Scientist: One arginine sits in the middle of this site, on a helix, and both chains of an antibody Fv crowd around it. The target is a winged helix DNA-binding protein from an Actinomycetes bacterium. What are we starting from?

Target: MRKEVSSEDQAAQSIHLLSRHAHVLLILVKDPMVTIREISFVLDVTERTVLRILNQLEEQGFLRIERRGRNNSYRVLLDAESSSRFEKGCTVRDVVGLVKSQEHINEEPVEGI

Starting design, HC then LC: VH: DVQLQESGPGLVKPSQSLSLTCTVTGYISPPFYLWNWIRQFPGNKLEWMGYILDDGDTNYNPSLKSRISITRDTSKNQFFLQLNSVTTEDTATYYCAIFQAEMDYWGQGTLVTVSA VL: DIVLTQSPTIMSVSPGEKVTLTCSASSSIENDELYWYQQKPGSSPKVWIYSASKLASGVPARFSGSGSGTSYSLTISSMEAEDAASYFCLQASSKPTTFGGGTKLELK

In silico complex, binder last:
Amino acid sequence: MRKEVSSEDQAAQSIHLLSRHAHVLLILVKDPMVTIREISFVLDVTERTVLRILNQLEEQGFLRIERRGRNNSYRVLLDAESSSRFEKGCTVRDVVGLVKSQEHINEEPVEGI
Amino acid sequence: DVQLQESGPGLVKPSQSLSLTCTVTGYISPPFYLWNWIRQFPGNKLEWMGYILDDGDTNYNPSLKSRISITRDTSKNQFFLQLNSVTTEDTATYYCAIFQAEMDYWGQGTLVTVSA
Amino acid sequence: DIVLTQSPTIMSVSPGEKVTLTCSASSSIENDELYWYQQKPGSSPKVWIYSASKLASGVPARFSGSGSGTSYSLTISSMEAEDAASYFCLQASSKPTTFGGGTKLELK
């Protein structure tokens, strides 16, 4: 608790507590009209990886994808349950809710602190 | 079922442009796809050339620099390759392909020879 | 660019023999974005193994994929005549997507 890592070192050393699948769900809940390129940029993965993740999420019933002109529209199925061994009974709503509780942490700091 | 067919001239002169059309028939369900051009040289080496996304965004192999352009006509379910300033080293079989995660759909390929 | 090296260029094996094809990457492949393609003469490539180790639909169980980091393998537990083909690895971990040079697998 007493060791503080610089912001540059912290970014380079970060691990992901949630899977890439969970990261995609978090993005889609916030912006159902997001592009594949934007997801690729935010997650620093290839667009082929993004498409694989989206396909897997839809096949397993966490997501519905609709074509709107040349863009996608996404519906996250918040009541869908994971059948994963460590996540049995956990819903998409539960996972998304974990991050929402941390939303205010990155607000602009007040000058003069 | 999804089928892809390449079409275009089989012979192109050096310094000219190579232009190919991929015509897609059949139904492709969501999620959407990468619409690729890939070529295979004499000696069987494969090179990924680039793709276009459904929304028109493109991604090109840097080895082709500014010579490559990929475009799409959604009204005709077609996408296109243009490769400028060709040399004999661009002689290859050209494939169009649609990548959907674990599944790929490929055309039969069309040989393009660059020769004087 | 990540360079994928496949060696040897040609491999001849007898029916029933175990086959191991290798693919070495110049940098680590992330997110299991390593694919294997099979190509027979006169045909386009077909995805054979995706995510380094998962078999594409219709691929016989005698095939397997393994590896991590910079070292990947495709294994055939017992060579069959229909397995004679060219095999290419592909990475989609880093832009640009790249193919290996391929290994032609022949029946002895």

Colleague: That arginine is the target's R48. In the starting model, HC F99 and LC Y35 lie against it and HC D104 forms a salt bridge with it. Nearby, LC E33 pairs with the target's R52, HC Y51 hydrogen-bonds to its E47, and HC F32 rests on its R67 and N72. Numbering simply runs along each chain. Every structure and every outcome here is computed by a structure prediction model; nobody has measured any of it.

Scientist: Start with the third HC CDR loop, next to R48. I'd be much obliged if you could tell me whether HC F99Y with LC E30D/T97F improves the affinity of this binder for the target.

Colleague: No, predicted affinity is steady, so the baseline stays. HC Y99 keeps the aromatic contact with the target's R48 that F99 had. On the light chain, D30 gains a salt bridge with the target's R20, and F97 now lies against its T46 and R48. The contacts don't say why these additions bring no gain.

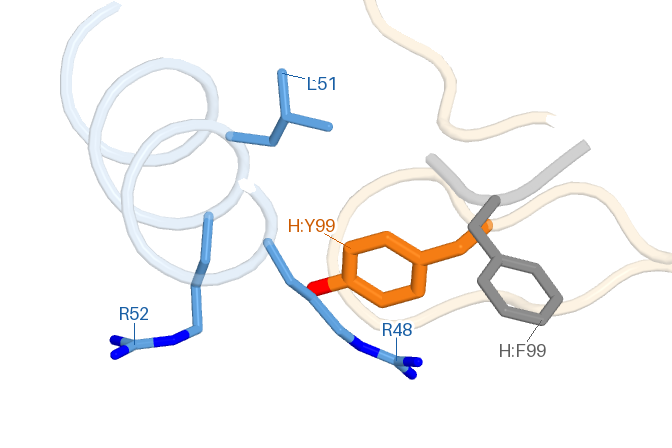
Close-up of HC F99Y, with the old side chain in gray, the new one in orange and the target's R48, L51 and R52 in blue. Each close-up shows one of several predicted models, with close polar atoms joined by dashes; the discussion ignores those that don't recur across predictions.

Scientist: If we swap in the HC F32L/D55N and LC D32N variant, does the binder hold onto the target any differently?

Colleague: Yes, it is predicted to hold on better, and all three substitutions join the baseline. HC F32, in the first CDR loop, sat on the target's polar R67 and N72. L32 turns to its L51, L54, N55 and I65 instead, where a greasy side chain plausibly fits better. In the second loop, D55 made only slight contact, while N55 hydrogen-bonds to the target's N71 and, through its backbone, to R70. LC N32 touches nothing steadily, as D32 did before it. The three came together, so the credit can't be divided.

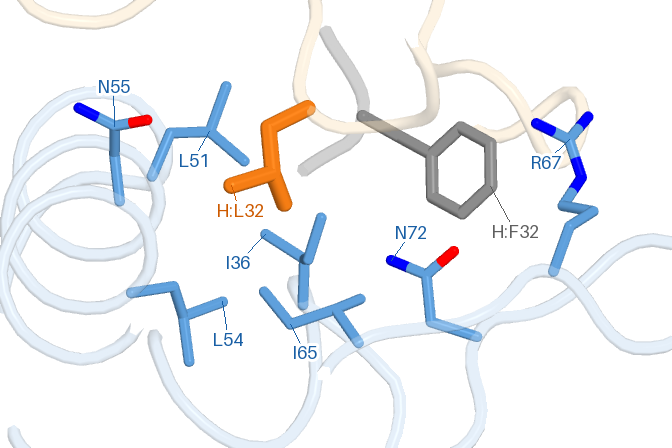
Close-up of HC F32L, with the target's I36, L51, L54, N55, I65, R67 and N72.

Scientist: HC D57 sits in the second CDR loop, against the target's R37. How would binding to the target shift if the binder took on HC D57W with LC S93N/S94P?

Colleague: It would be expected to weaken a great deal, so the baseline stays. HC W57 actually touches more, reaching the target's T35 as well as R37. But tryptophan has no negative charge to set against an arginine, which may be the cost. LC N93 settles on the target's T46 while P94 loses its slight contact there, so the light chain could share the blame.

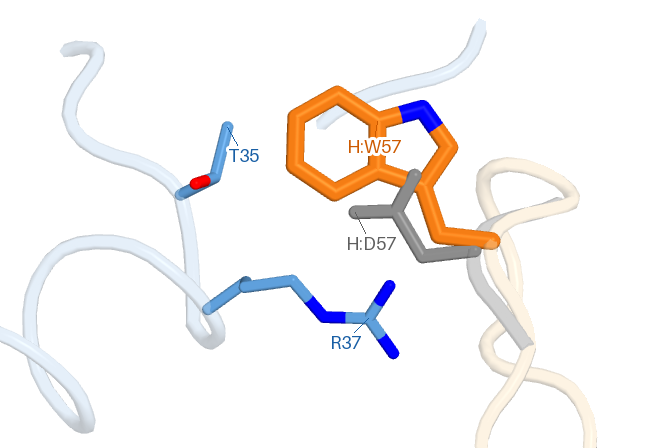
Close-up of HC D57W, with the target's T35 and R37.

Scientist: For binding to the target, is the HC Y33W with LC E33Q/A92Q variant an upgrade or a downgrade?

Colleague: A steep downgrade, by prediction, and it is dropped. LC E33, in the first CDR loop, held the target's R52 by a salt bridge and its T49 by a hydrogen bond. Q33 keeps only the bond to T49, and losing that charge is the likeliest harm. LC Q92 gains a hydrogen bond to the target's R48 but gives up the backbone one A92 made to its T46. HC W33 makes the same slight contact with the target's L51 as Y33.

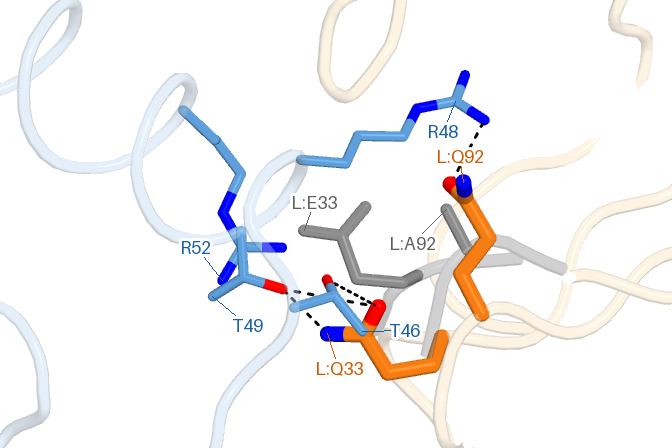
Close-up of LC A92Q and E33Q, with the target's T46, R48, T49 and R52.

Scientist: I'd like to know whether HC L32A/Y51I/D104E improves the affinity of this binder for the target.

Colleague: No, the predicted affinity barely moves, and the baseline is unchanged. A32 loses most of L32's hold on the target's L51, L54, N55 and I65. I51 still lies against its E47 but can't hydrogen-bond to it, and E104 keeps D104's salt bridge with R48. HC N59 picks up a hydrogen bond to E47, which may offset some of the loss.

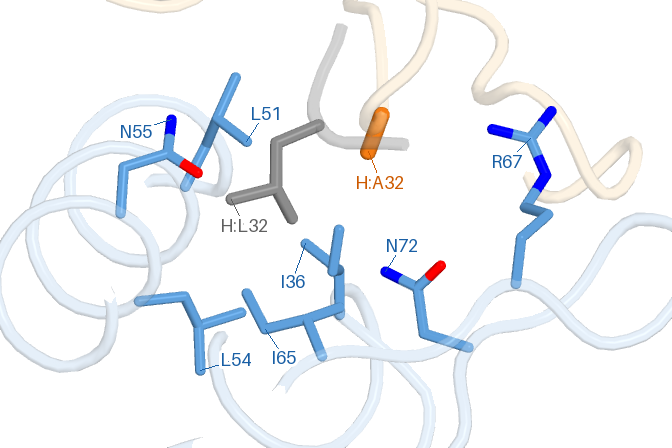
Close-up of HC L32A, with the target's I36, L51, L54, N55, I65, R67 and N72.

Scientist: Does the binder hold on any differently with HC F99Y/A101G and LC K95N?

Colleague: Yes, it is predicted to hold on better, and these three also join the baseline. HC Y99 covers the target's L51 as well as R48. G101 gives up A101's contact with the target's N55, yet the backbones of HC L32 and Q100 now hydrogen-bond to that same residue. Against that, HC D104 loses its salt bridge with R48, and LC Y35 and Y37 lose their hydrogen bonds to it. LC N95 makes only slight contact, much like K95. The interface trades contacts, and they don't show which substitution matters most.

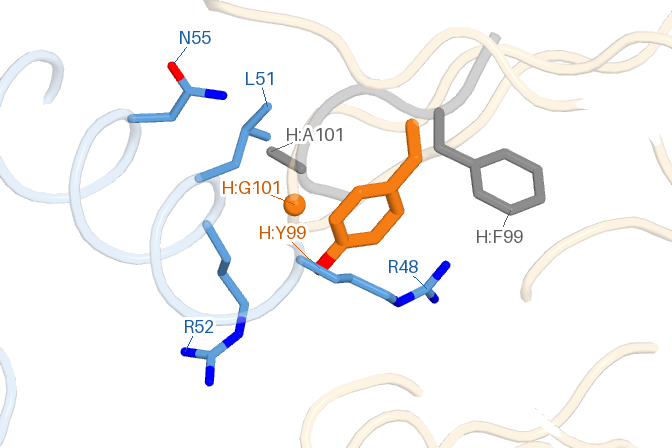
Close-up of HC F99Y and A101G, with the target's R48, L51, R52 and N55.

Scientist: With Y99 now in the baseline, how would binding to the target shift if the binder took on HC Y51F/D57K/Y99W?

Colleague: It would likely weaken badly, so the baseline stands. K57 brings a positive charge towards the target's R37, where D57 was negative, and that repulsion is the simplest suspect. F51 loses Y51's hydrogen bond to the target's E47, though HC N59 makes one instead. W99 still covers R48 but lets go of L51. No single substitution can be blamed for certain.

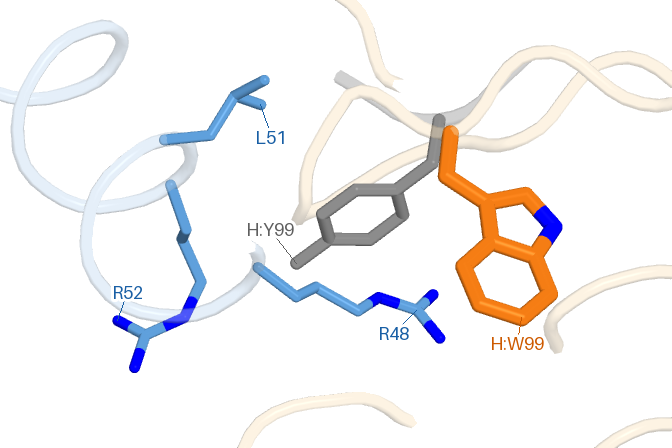
Close-up of HC Y99W, with the target's R48, L51 and R52.

Scientist: Is the HC L32N/L34Y with LC S51T variant an upgrade or a downgrade?

Colleague: A downgrade, by prediction, and not kept. HC N32 gains side-chain hydrogen bonds to the target's N55 and N72 but leaves its L54 and I65. A polar side chain is probably a poor match for that greasy strip. HC Y34 covers the target's R48 and L51 just as L34 did, and LC T51 adds a contact with its R52.

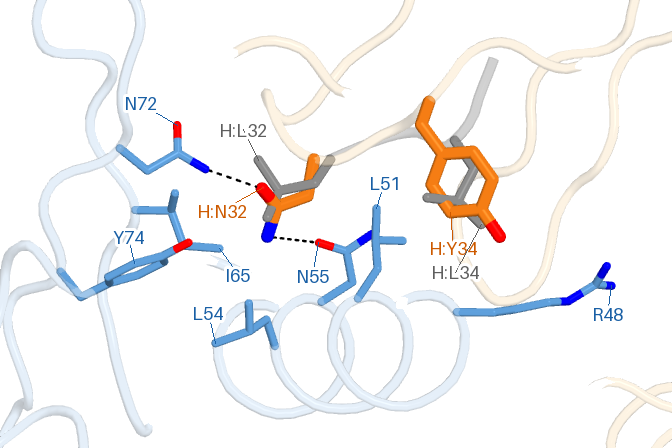
Close-up of HC L32N and L34Y, with the target's R48, L51, L54, N55, I65, N72 and Y74.

Scientist: HC Y51 faces an acid, the target's E47. Would HC S29T/Y51R with LC Y35F improve affinity?

Colleague: No, predicted affinity drops sharply, and the baseline stays. R51 does form a salt bridge with E47 in place of Y51's hydrogen bond. Even so, the backbone bonds from HC L32 and Q100 to the target's N55 disappear. Another positive charge in a site full of arginines may also cost something. HC T29 touches nothing steadily, like S29, and LC F35 keeps Y35's place against R48.

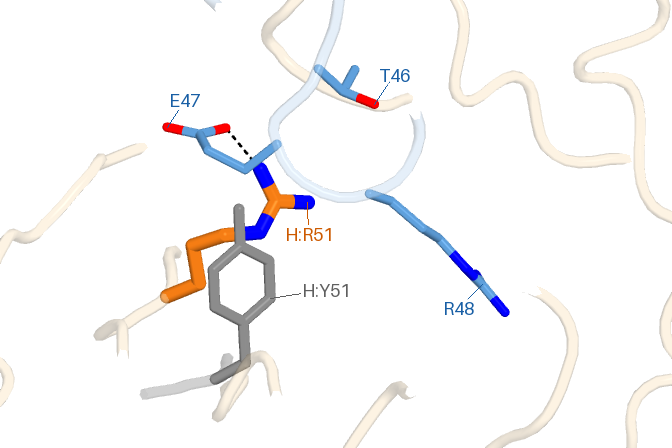
Close-up of HC Y51R, with the target's T46, E47 and R48.

Scientist: If we swap in the HC P31G/G101A and LC A92G variant, does the binder hold on any differently?

Colleague: Not really; the prediction is about the same as before, and the baseline stays. HC G31 loses most of P31's contact with the target's N55, but Q100 now leans on that residue. HC A101 settles on the target's R52. LC G92 drops A92's contact with R48 and keeps the backbone hydrogen bond to T46. Small losses and small gains seem to cancel.

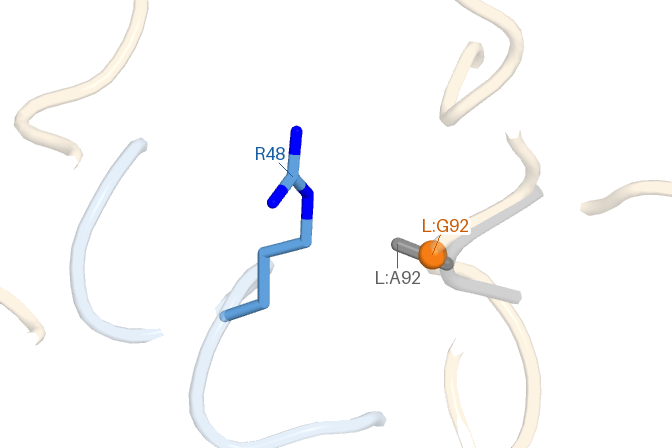
Close-up of LC A92G, with the target's R48.

Scientist: How would binding shift if the binder took on HC S29Y/N55Y with LC A92L?

Colleague: It would be expected to weaken, so it is set aside. HC Y55 hydrogen-bonds to the backbone of the target's I36 and R37, but N55's bond to N71 is gone. HC Y29 newly touches the target's E59. LC L92 stays against R48 without A92's backbone bond to T46, and LC N31 and E33 lose hydrogen bonds to the target's R52 and T49. The larger side chains may disturb the light chain's fit, though the contacts can't say which one does.

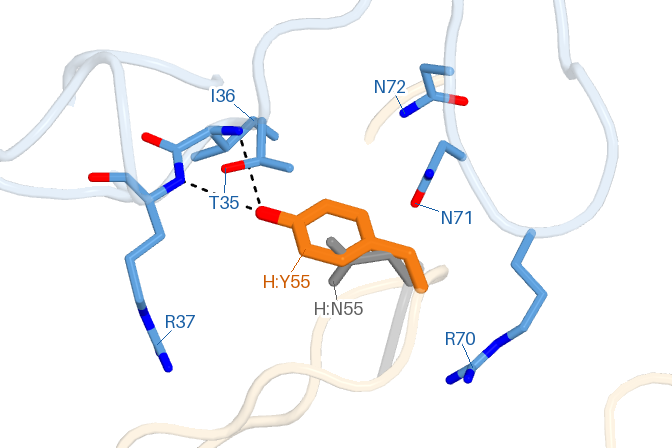
Close-up of HC N55Y, with the target's T35, I36, R37, R70, N71 and N72.

Scientist: HC E102 sits near another acid, the target's E59. Is HC N55D/E102G with LC N31H an upgrade or a downgrade?

Colleague: A predicted downgrade, and the baseline holds. G102 removes the like-charge clash, but that doesn't rescue the combination. D55 bonds to the backbone of the target's I36 and loses N71. LC H31 loses both of N31's hydrogen bonds, one to the target's R20 and a backbone one to its R52. Those lost polar contacts probably contribute.

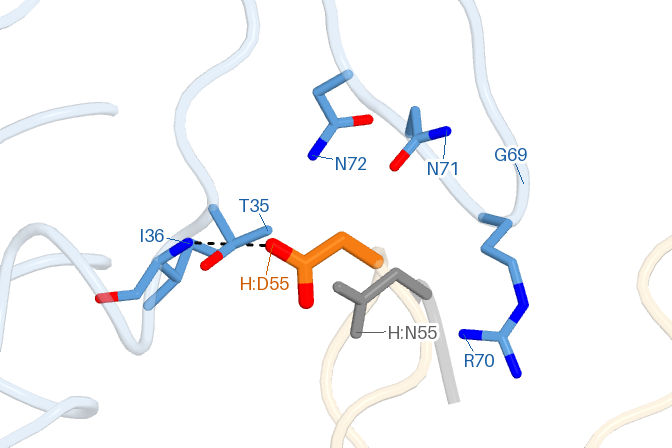
Close-up of HC N55D, with the target's T35, I36, G69, R70, N71 and N72.

Scientist: And HC Y33M with LC Y35A/N95I: does that improve affinity?

Colleague: No, predicted affinity is steady, and the baseline stays. LC A35 gives up Y35's contact with the target's R48 altogether, so that aromatic ring may matter less than it looks. HC M33 and LC I95 make the same slight contacts as Y33 and N95, and HC E102 gains a hydrogen bond to the target's Q56.

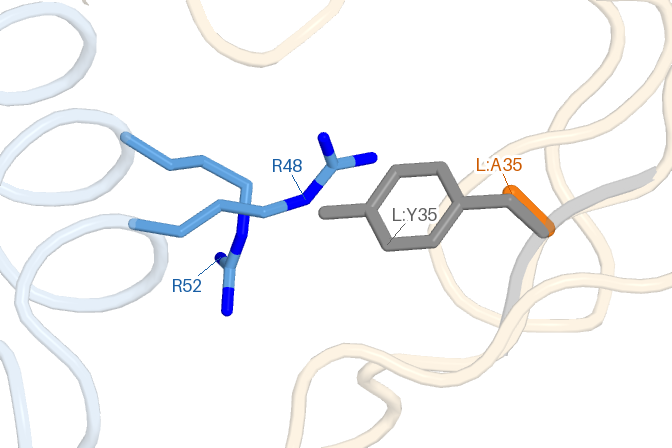
Close-up of LC Y35A, with the target's R48 and R52.

Scientist: If we swap in HC P30G/L32K/D57N, does the binder hold on any differently?

Colleague: Yes, it is predicted to lose hold, so the baseline is kept. K32 retains L32's backbone bond to the target's N55 but none of its contact with L51, L54 and I65; a charged side chain suits that surface poorly. G30 leaves the target's E58, which P30 touched. N57 still lies against R37, without D57's charge.

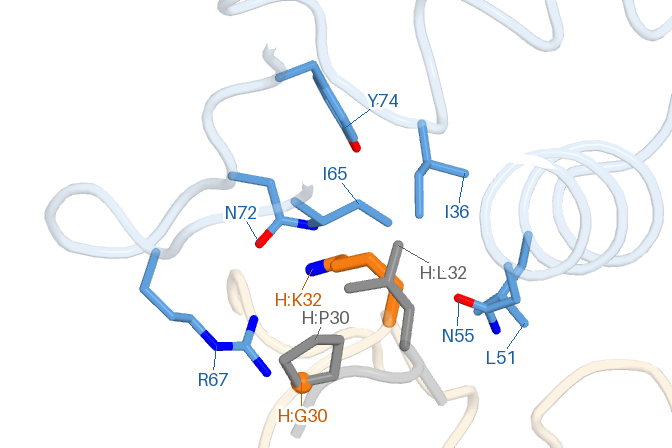
Close-up of HC L32K and P30G, with the target's I36, L51, N55, I65, R67, N72 and Y74.

Scientist: How would binding shift with HC P30S/Y51R/G101E?

Colleague: It would likely weaken, and the baseline remains. R51 again pairs with the target's E47, and again the backbone bonds from HC L32 and Q100 to N55 are lost, which may outweigh the new salt bridge. S30 loses P30's contact with E58, while E101 rests on N55.

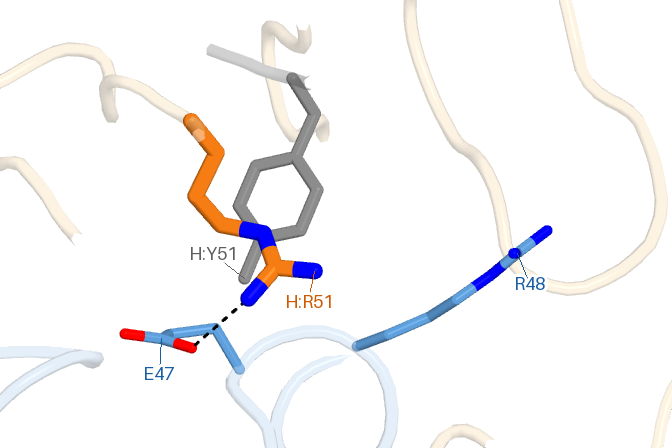
Close-up of HC Y51R, with the target's E47 and R48.

Scientist: Is HC L32Y/G101Y with LC S93Y an upgrade or a downgrade?

Colleague: A severe downgrade in the predictions, so it goes no further. HC Y32 hydrogen-bonds to the target's E58 but abandons L51 and L54. HC Y101 covers the target's R52 and Q56, and LC Y93 reaches V45 and T46. Despite these gains, the backbone bonds from HC Q100 to N55 and from LC N31 to R52 are lost. Three bulky rings may simply be too much for a close fit.

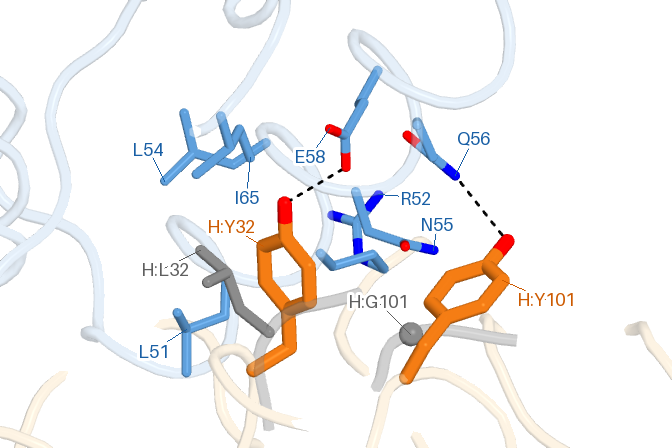
Close-up of HC L32Y and G101Y, with the target's L51, R52, L54, N55, Q56, E58 and I65.

Scientist: Would HC D57L/T58N with LC S94G improve affinity?

Colleague: No, predicted affinity drops, and the baseline stays as it is. L57 still touches the target's R37 but has no charge to offer it, which is the likeliest reason. N58 keeps T58's backbone bond to R37, and LC G94 makes the same slight contact with T46 as S94.

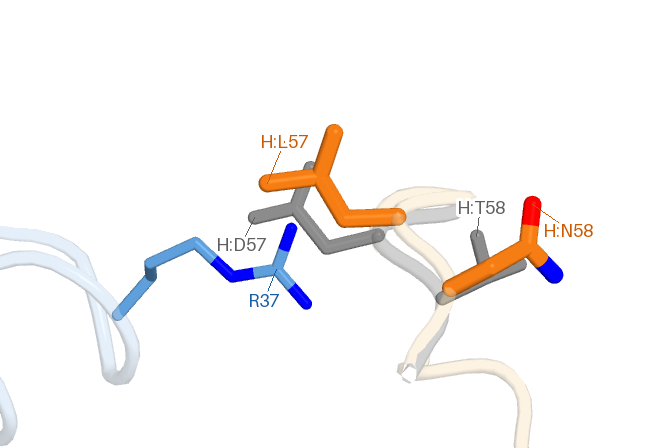
Close-up of HC D57L and T58N, with the target's R37.

Scientist: Which design comes out on top?

Colleague: The baseline carrying HC F32L/D55N/F99Y/A101G and LC D32N/K95N. It is predicted to be far better than the starting design.

Final design, HC then LC: VH: DVQLQESGPGLVKPSQSLSLTCTVTGYISPPLYLWNWIRQFPGNKLEWMGYILDNGDTNYNPSLKSRISITRDTSKNQFFLQLNSVTTEDTATYYCAIYQGEMDYWGQGTLVTVSA VL: DIVLTQSPTIMSVSPGEKVTLTCSASSSIENNELYWYQQKPGSSPKVWIYSASKLASGVPARFSGSGSGTSYSLTISSMEAEDAASYFCLQASSNPTTFGGGTKLELK

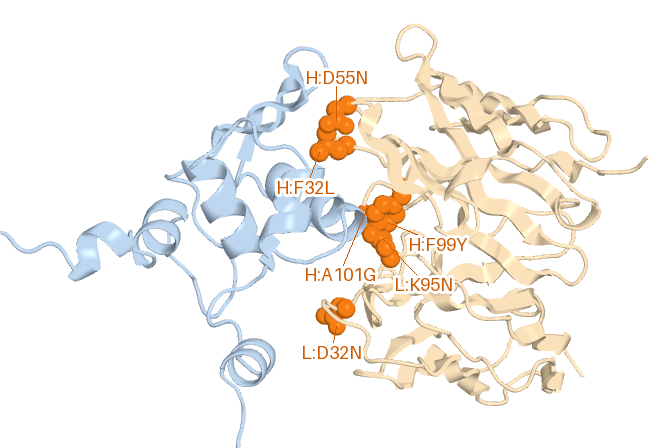
The whole final complex, with the target in pale blue, the binder in pale orange and the side chains that differ from the start as orange spheres.

Scientist: So what does this target want from a binder?

Colleague: The predictions favor acids facing its arginines. HC D57 opposite R37 is the clearest case: tryptophan, lysine, asparagine and leucine all come out worse there, though always alongside other substitutions. LC E33, between T49 and R52, looks similar on a single trial.

The strip formed by L51, L54 and I65 favors a mid-sized greasy side chain, and HC L32 supplies it. Asparagine, lysine and tyrosine all fall in worse combinations, while alanine was tolerated once.

For E47, HC Y51 is the safe choice. Isoleucine passed once, but arginine lost out twice despite its salt bridge. At HC 55, asparagine, which reaches N71, is favored over aspartate or tyrosine. HC 101 favors something small: glycine or alanine, not glutamate or tyrosine. LC 92 looks alike, with alanine or glycine preferred to glutamine or leucine. At HC 99, tyrosine sits well over R48 and L51, and tryptophan has only a poor combination to its name.

What to avoid, then, is extra positive charge near the arginines, polar or charged groups on the greasy strip, and bulk where the chains pass close. A new contact isn't a gain in itself, since several losing designs made plenty. And because substitutions were always tried in threes, each of these lessons is a lead to test singly.